# Designing a minibinder for an M48 family metallopeptidase

How does a small protein grip a surface that water already solvates well? The site on this M48 family metallopeptidase from Nitrososphaera viennensis mixes charged side chains and exposed backbone with nonpolar patches. Every polar group that a binder buries needs a new partner in exchange for the water it gives up.

Target sequence: MMMLKTRHGKSTITYTVIRGKRIKTSEIIIEKGKVVIRTPPDKPLEEIEKIIQKKAEWILKKQQEYKRLAHQIARPTFKPDSTLPYLGKNYPLYIMGGRSQDKLRFVNGEFLATTKSQNPSEKAIRKLYQEWLMKSAMPIMRDSVKFYANRLGVKPQRVIIKDLKNRWGSATKSGTVNLNVNLLKAPQDVIDYIVLHELCHFEIKDHSHHFWNLLHKFMPSYEKRIEWLRVNAGNLI

Starting binder, 81 residues: DDLDDLDDLEDFDEDNVDDFFGFVDPGDDEVRDALELFKALFKEAREKDDKELFKAVYKAYSAFRQYWARNLASREVLRVQ

Structure prediction before any mutation:
């Protein structure tokens, strides 16, 4: 694996070359701001550099987008003086042991956990947070569904919020909208994107041009929500 | 981490295994191949009404989805000559 550099204007692009027998055409990959080019085994380094230069503006744009979006949500550790995500921000967690009940509250931009145990486990705090997310998600997500369903002219039969393992949401033929509770960690506009996406399936079942045109009509900024999810989804689950 | 949520299994659309909410192109040939394999396995299980196979494939897909979300979803891929 070789690390190479090339200049584009005032910027320097650092990239890694990966060669493989199964690689049919060259691919530029931006992963967490790092530039990798995967290429057939016999492509000269000089041609690789020309490819990087030809796409330099795209590369630099994607690196800037990642830098802007990265680290907005941290995975919780559930330790004293750590943070918990809520609506796209990380808020301080304070743990007060030796109290009358186990409860998590969000007050004045802070998470306050009271626990019966003097020194609660990380698992215990995680449980309180998940319960808190479930309770807090209900009004927020149902209001979003109500808002967009009204604008689309669709009538969901039910809104169910639960911990989904494989998706952010679904819309059933019976009119149920399922939403992933972990979305409550994301900014409201990302939550709204997922809600709108599922409601659009009441009109268009697949992901054709018609689906995206319908979605764009009600949320022209939807691609920005997708980019946020691309960068941050791993920290939501 | 129990995946006994049968409502999710009944509503799962195997034609949309690559729907990560806006990821139109997974961008990586190996990821794309894996998704096509999952799609084929889901379809086979449903055609044969083999609920145990479907559940097993769903668990494997769930693990792959979580791995992908944490490690691969942030990739941007551009195919060039």
């Amino acid at each position: 694996m070789m690390m190479l550099k090339t200049r584009h204007g005032k910027s320097t692009i650092t990239y890694t070359v990966i060669r493989g027998k199964r690689i049919k055409t060259s691919e530029i990959i931006i992963e967490k701001g790092k530039v990798v080019i995967r290429t057939p085994p016999d492509k000269p380094l000089e041609e690789i550099e020309k490819i990087i230069q030809k796409k330099a503006e795209w590369i630099l744009k994607k690196q800037q987008e990642y830098k802007r979006l990265a680290h907005q949500i941290a995975r919780p550790t559930f330790k004293p003086d750590s943070t918990l995500p809520y609506l796209g921000k990380n808020y301080p967690l304070y743990i007060m042991g030796g109290r009358s009940q186990d409860k998590l509250r969000f007050v004045n931009g802070e998470f306050l956990a009271t626990t019966k145990s003097q020194n609660p486990s990380e698992k215990a705090i995680r449980k309180l947070y998940q319960e808190w997310l479930m309770k807090s998600a209900m009004p927020i997500m149902r209001d979003s569904v109500k808002f967009y369903a009204n604008r689309l002219g669709v009538k969901p039969q039910r809104v169910i919020i639960k911990d989904l393992k494989n998706r952010w949401g679904s819309a059933t033929k019976s009119g149920t909208v399922n939403l992933n509770v972990n979305l409550l960690k994301a900014p409201q506009d990302v939550i709204d994107y997922i809600v709108l996406h599922e409601l659009c399936h009441f009109e268009i079942k697949d992901h054709s041009h018609h689906f995206w045109n319908l979605l764009h009509k009600f949320m022209p900024s939807y691609e920005k929500r997708i980019e946020w999810l691309r960068v941050n989804a791993g920290n939501l689950i | 981490d129990d995946l006994d949520d049968l409502d999710d299994l009944e509503d799962f659309d195997e034609d949309n295994v690559d729907d990560f909410f806006g990821f139109v192109d997974p961008g990586d040939d190996e990821v794309r191949d894996a998704l096509e394999l999952f799609k084929a396995l889901f379809k086979e299980a449903r055609e044969k009404d083999d609920k145990e196979l479907f559940k097993a494939v769903y668990k494997a897909y769930s693990a792959f989805r979580q791995y992908w979300a944490r490690n691969l979803a942030s990739r941007e891929v551009l195919r060039v000559q």

All structures and outcomes here are computed, so each verdict comes from a prediction and none from an experiment. Each variant is built from, and compared with, the best design so far, called the parent sequence. Changes always refer to the binder.

## 1. S62N+R75M+E76Q

Would one expect S62N+R75M+E76Q to bind less well than the parent sequence?

Result: No, comparable binding is expected, and the parent stays.

In binder helix 4, N62 keeps the hydrogen bond to target N166. In the following loop, M75 trades a salt bridge with target E31 for contact with I29. On the binder's strand, Q76 hydrogen-bonds to target K62 where glutamate forms a salt bridge. These charge pairs seem replaceable, perhaps because water competes for them.

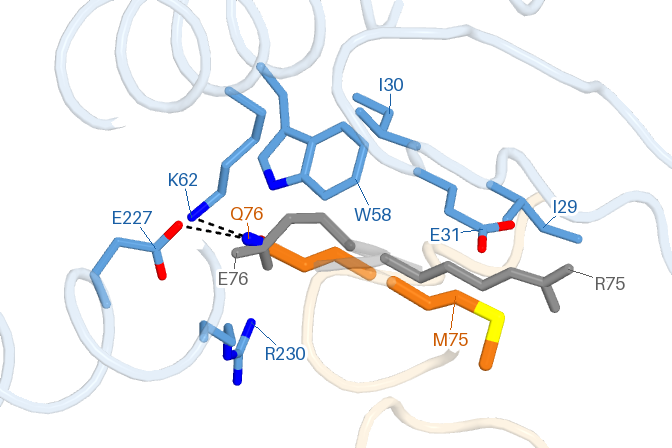
E76Q and R75M near target I29, E31, W58 and K62, with old side chains gray, new ones orange and target residues blue. Only one of the repeated predictions is pictured each time, with dashes for its possible hydrogen bonds; the discussion ignores those that don't recur across predictions.

## 2. Q81N

How does Q81N affect the binder?

Result: It probably matches the parent sequence, and is not kept.

The binder's last residue has no stable partner as glutamine and only grazes target K43 as asparagine, so shortening it has little to disturb.

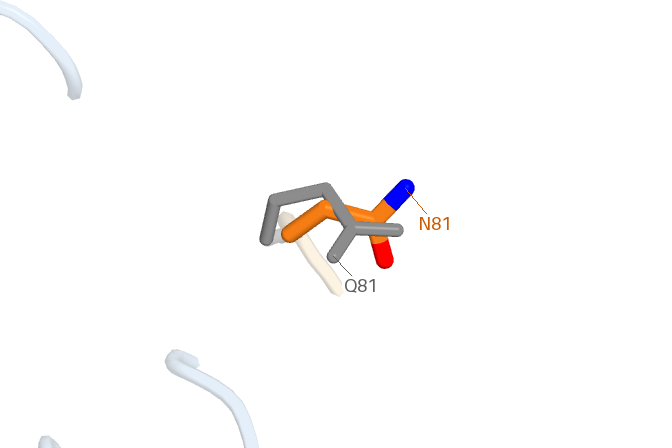
Q81N, with no target residue close enough to draw.

## 3. E30Y+V77S

Is E30Y+V77S predicted to make this a weaker binder?

Result: No, predicted binding is about the same, and the parent stands.

In helix 3, Y30 reaches target R38 with a hydrogen bond, where E30 has no lasting contact. On the strand, S77 stays against target E27 and I29 and adds a hydrogen bond to E27. Binder D8 meanwhile loses its salt bridges. New hydrogen bonds may merely repay the cost of displacing water.

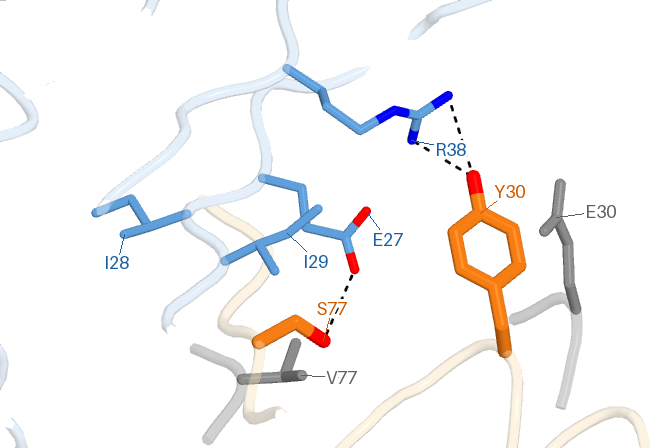
V77S and E30Y with target E27, I28, I29 and R38.

## 4. L78F

Should poorer binding be expected from L78F?

Result: No, similar binding is predicted, so leucine remains.

Either strand residue pairs with the backbone of target I28 and rests against K55 and W58. The ring adds packing against I28, but binder V80 loses its own, suggesting that the extra bulk only redistributes contact.

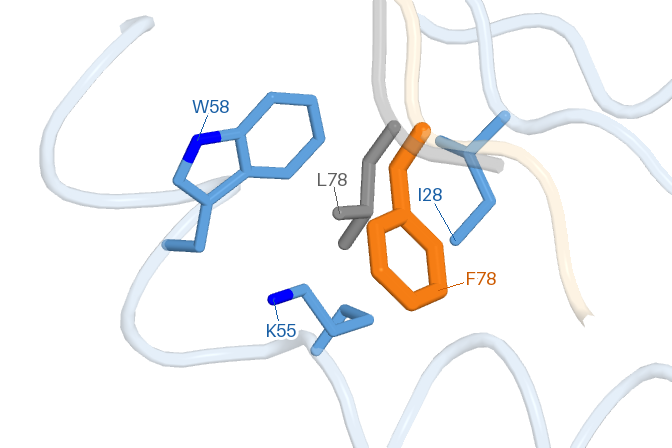
L78F beside target I28, K55 and W58.

## 5. F12E

How does F12E compare with the parent sequence?

Result: It is predicted to perform about equally, and is set aside.

Loop residue F12 only brushes target R167, whereas E12 forms a salt bridge with it. Binder D8 loses its bridge to the same arginine, so one acid apparently substitutes for another.

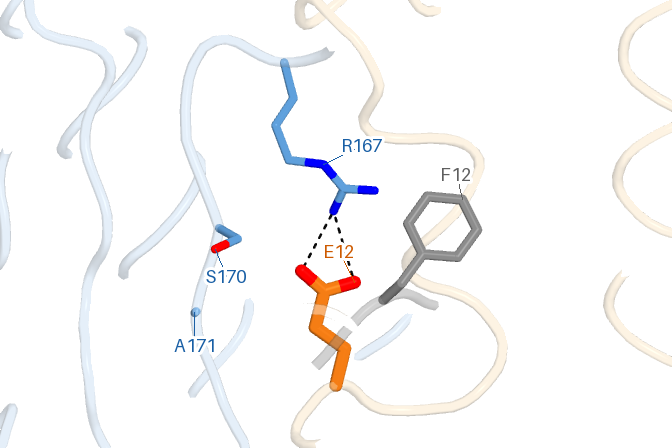
F12E near target R167, S170 and A171, with the old binder laid onto the new pose.

## 6. N16D+Y58F+E76Y

Is N16D+Y58F+E76Y expected to weaken binding?

Result: No, stronger binding is predicted, and this becomes the parent sequence.

In helix 2, D16 exchanges faint contacts for a salt bridge with target R167. In helix 4, F58 loses the hydroxyl bond to target N166 but stays against it. On the strand, Y76 gives up the bridge to target K62, keeps its backbone pairing with I30 and packing against W58 and K62, and hydrogen-bonds to E227 and R230. Both the charge match and the broad ring could help, but their effects cannot be separated.

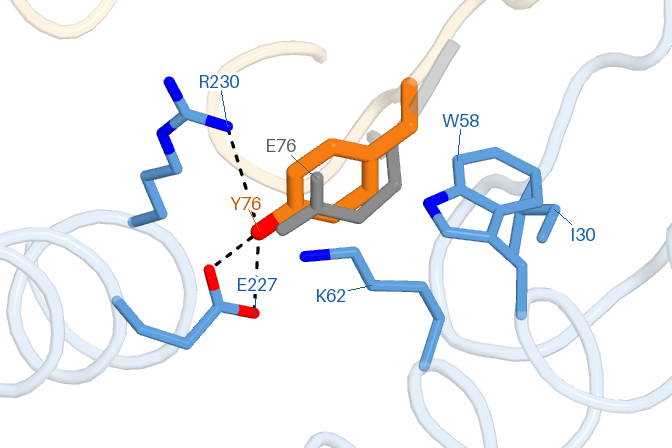
E76Y among target I30, W58, K62, E227 and R230.

## 7. A73G+Y76I

Would A73G+Y76I be expected to bind less well than its parent?

Result: No, comparable binding is expected, and neither change is kept.

Loop residue G73 replaces alanine's packing against target R230 with a backbone hydrogen bond. I76 loses tyrosine's side-chain hydrogen bonds but still lies against target W58, K62 and R230. Those bonds therefore look dispensable, unless the glycine compensates.

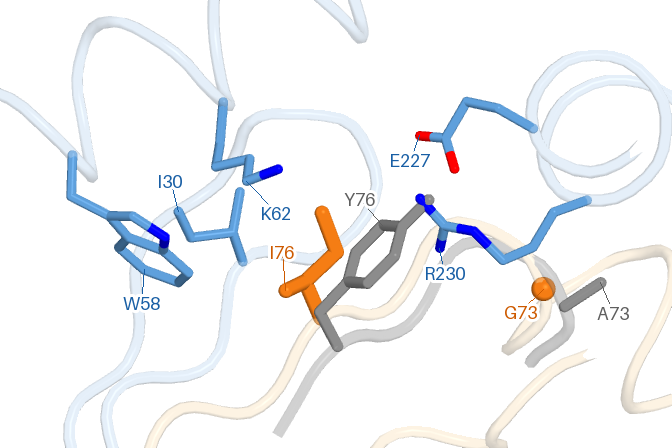
Y76I and A73G with target I30, W58, K62, E227 and R230.

## 8. D5N+D18M+Y61V

What does D5N+D18M+Y61V do to the binder?

Result: It probably underperforms the parent sequence, and is dropped.

In the parent, D5 in helix 1 and D18 in helix 2 only skim target K165 and H207, respectively, while Y61 in helix 4 leans on target N166. The variant cannot be placed reliably, so its contacts are unknown. Lost negative charge or valine's poorer fit to a helix might contribute.

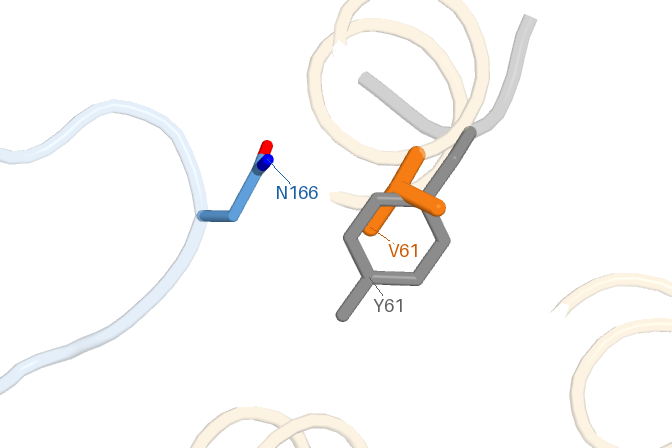
Y61V beside target N166.

## 9. D8P+D19E+F58M

Is the binder predicted to be weaker with D8P+D19E+F58M?

Result: No, modelled binding is essentially unchanged, and the parent stays.

In helix 1, P8 abandons aspartate's hydrogen bonds to the target's K165 to R167 stretch. In helix 2, E19 remains among target H197, H201 and H207, though bonded only to H201. M58 meets target N166 as phenylalanine does. The lost hydrogen bonds seem to be optional in this combination.

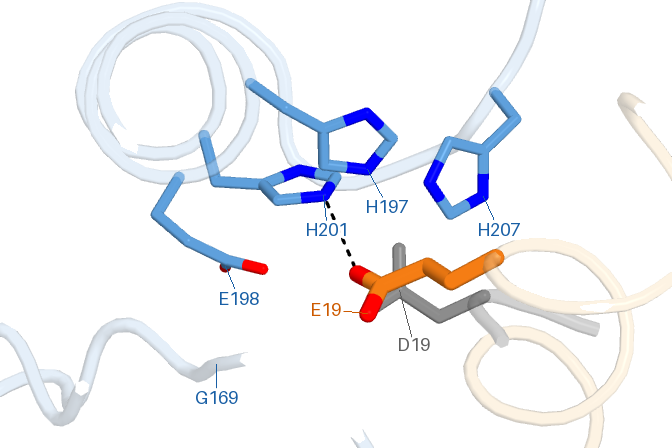
D19E near target H197, E198, H201 and H207.

## 10. D8Q+F12I+A69P

Would D8Q+F12I+A69P be expected to bind less well than the parent sequence?

Result: Yes, far weaker binding is predicted, and the variant is discarded.

In the parent, D8 and F12 engage the target loop around R167, and A69 lightly meets target G234 and I237. No trustworthy arrangement emerges for the variant. Proline lacks the backbone hydrogen that a helix uses and may distort helix 4, but the other changes could share the blame.

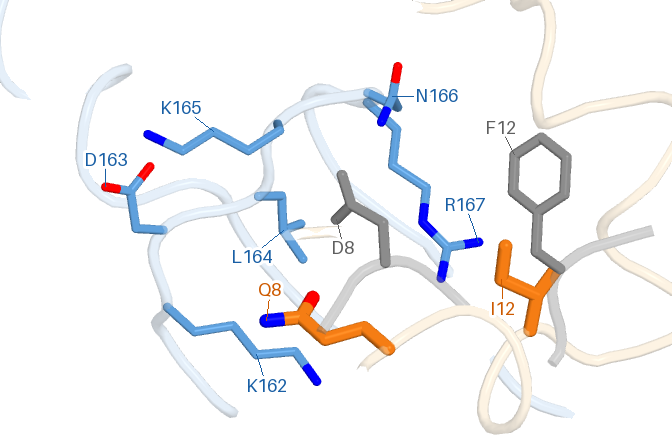
D8Q and F12I near target K162 through R167, with the variant laid onto the earlier design's pose.

## 11. F12R+R65W

How does F12R+R65W fare against the parent sequence?

Result: It is predicted to outperform it by a wide margin, and becomes the new parent.

In helix 4, R65 hydrogen-bonds to the backbone of target K165 and N166, whereas W65 spreads across K165, N166, R167, W168 and I237. A large flat ring can cover the carbon-rich parts of even a polar loop. Binder R12 leaves target R167 for a salt bridge with E198 and hydrogen bonds to A171 and H201. This comparison alone cannot divide the credit.

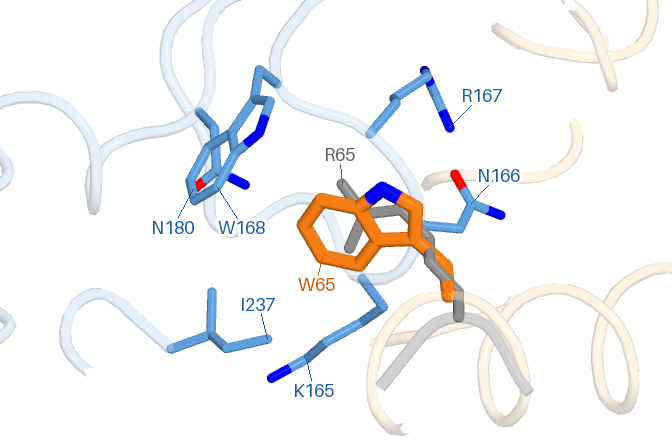
R65W with target K165, N166, R167, W168 and I237.

## 12. D4W+R79G

Is D4W+R79G expected to loosen the binder's hold?

Result: Yes, weaker binding is predicted, so the parent is retained.

In helix 1, D4 is marginally in reach of target K162, and W4 finds no consistent partner. On the strand, G79 loses arginine's contact with target T25. Glycine may make the strand too flexible, while a tryptophan with nothing to cover presumably offers little in return.

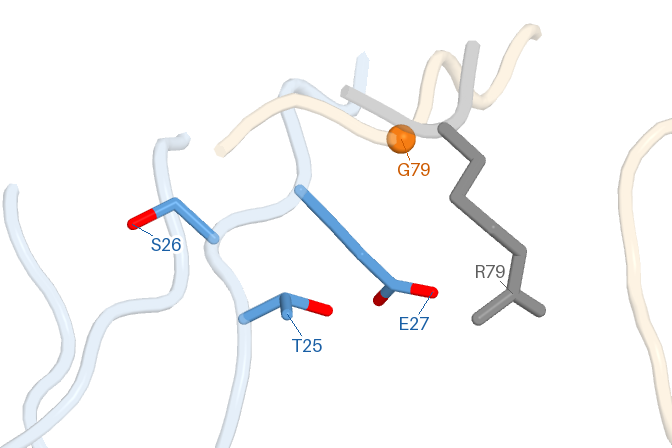
R79G beside target T25, S26 and E27.

## 13. F23Y+A73E

Should F23Y+A73E be expected to bind less well?

Result: Yes, weaker binding is expected, and both changes are left behind.

F23 in helix 2 nestles among target W168, I226, L229 and R230. Y23 shifts toward target I194, H197 and E198, hydrogen-bonding to E198 and G169. The hydroxyl may suit the original, largely nonpolar patch poorly. E73 also loses a backbone hydrogen bond to target R230, so either change could be responsible.

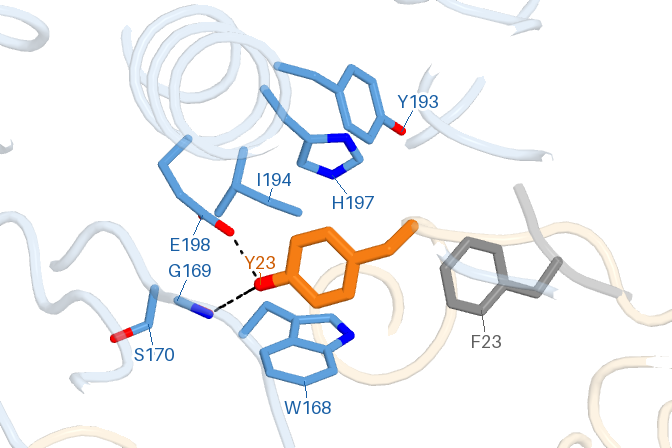
F23Y near target W168, G169, I194, H197 and E198, with the old binder laid onto the new pose.

## 14. R12Y+W65N+A73V

What is the effect of R12Y+W65N+A73V?

Result: It is predicted to fall far below the parent sequence, which stays.

N65 hydrogen-bonds to target N166 but gives up tryptophan's wide coverage. Y12 leaves target E198 and H201 for R167, and V73 touches target R230 without the backbone bond. Losing the ring at 65 is a plausible cause, though it is not tested alone here.

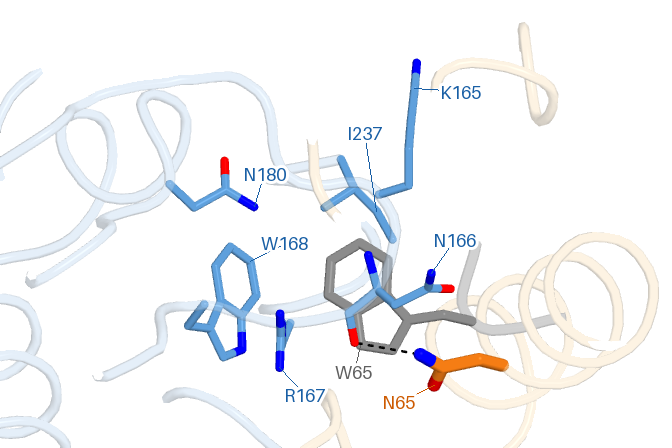
W65N with target K165, N166, R167, W168 and I237.

## 15. D18R+R70Q+R79K

Does D18R+R70Q+R79K reduce predicted binding?

Result: No, computed binding is about level, and the variant is not adopted.

Position 18 goes from a glancing contact with target H207 to none. In helix 4, Q70 removes a positive charge near the target's R75 and settles against I237. K79 loses contact with target T25. Small gains and losses may cancel.

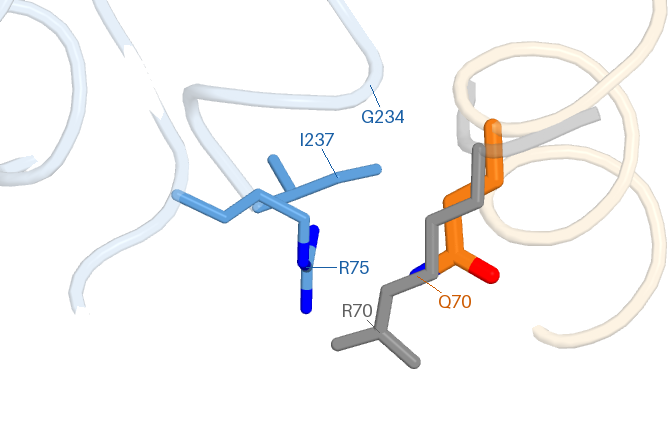
R70Q near target R75, G234 and I237.

## 16. F20N

Would one expect F20N to bind less well than the parent sequence?

Result: Yes, much weaker binding is expected, so phenylalanine stays.

F20 in helix 2 has no persistent target contact, and the variant's placement is uncertain, so contacts do not explain the loss. The ring may support the binder's own fold in a way that small, polar asparagine cannot.

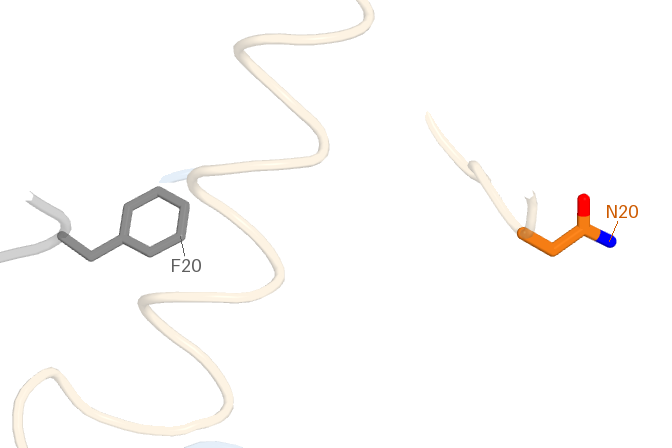
F20N, with the variant laid onto the earlier design's pose and no target residue near enough to draw.

## 17. A56K

How does A56K measure up to the parent sequence?

Result: It probably matches it, and is not carried forward.

Neither alanine nor lysine at this helix 4 position engages the target. Lysine suits helices and can presumably extend into water.

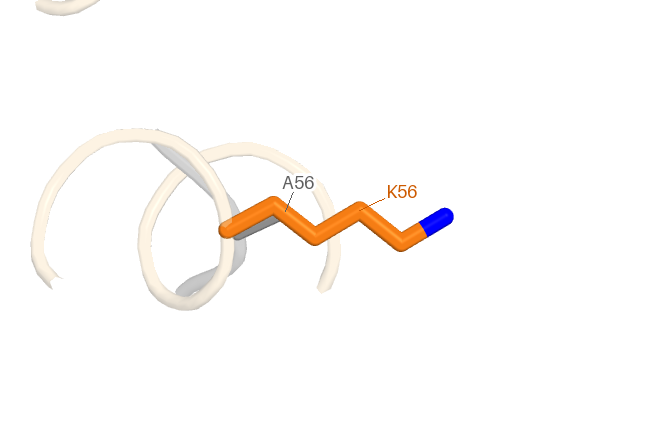
A56K, with no target residue within drawing range.

## 18. R12F

Is R12F expected to make this a weaker binder?

Result: No, it is predicted to be a stronger one, and the change is kept.

The loop gives up arginine's salt bridge to target E198 and its hydrogen bonds to A171 and H201, and F12 rests against target R167. Those polar contacts may not repay the cost of removing water from arginine. Because this restores the original residue, the design differs from variant 6 only by R65W, which therefore earns the credit for the gain in variant 11.

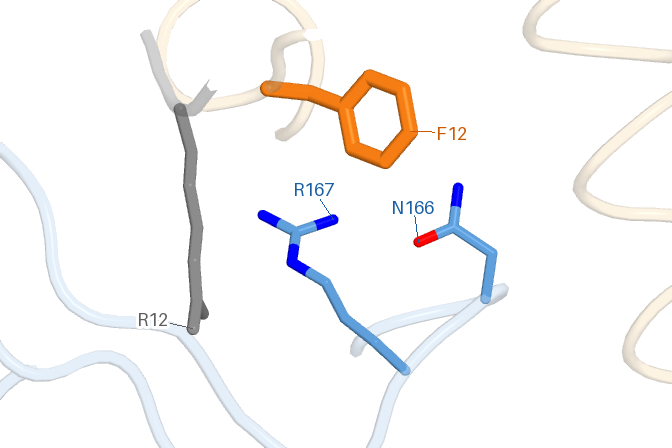
R12F near target N166 and R167, with the old binder laid onto the new pose.

## What the predictions favor

The best design is variant 18, carrying N16D+Y58F+R65W+E76Y. It is predicted to bind far better than the start, with a confidently modelled interface.

Final sequence: DDLDDLDDLEDFDEDDVDDFFGFVDPGDDEVRDALELFKALFKEAREKDDKELFKAVFKAYSAFWQYWARNLASRYVLRVQ

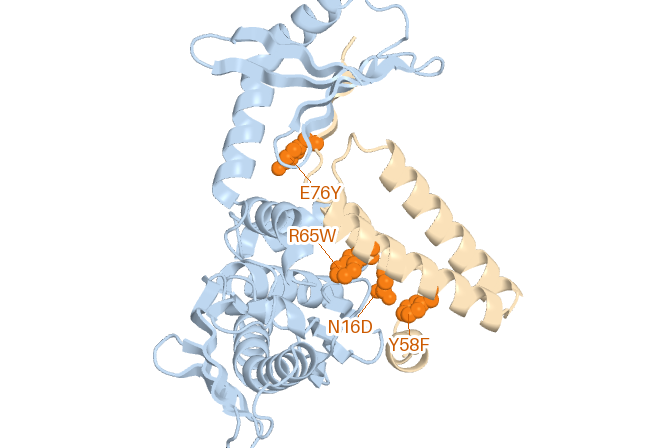
The final complex, with the target pale blue, the binder pale orange and side chains that differ from the start as orange spheres.

The predictions most clearly favor tryptophan at binder position 65, covering target K165 to W168 and I237. Alongside it, they prefer phenylalanine to arginine at 12. They also support keeping F23 against target W168, I226 and L229, and F20, probably for the fold. D16, F58 and Y76 are favored as a group.

Binder positions 76, 78 and 80 pair with the backbone of target I30, I28 and S26, and side chains with nonpolar bulk appear to suit them. Acidic binder residues face target K162 and R167, although individual salt bridges often seem exchangeable.

The predictions argue against asparagine at 20 and, less certainly because the changes come in combinations, against valine at 61, asparagine at 65, proline at 69, glycine at 79 and tyrosine at 23. Overall, they favor well-placed aromatic packing on an intact scaffold over simply adding polar contacts.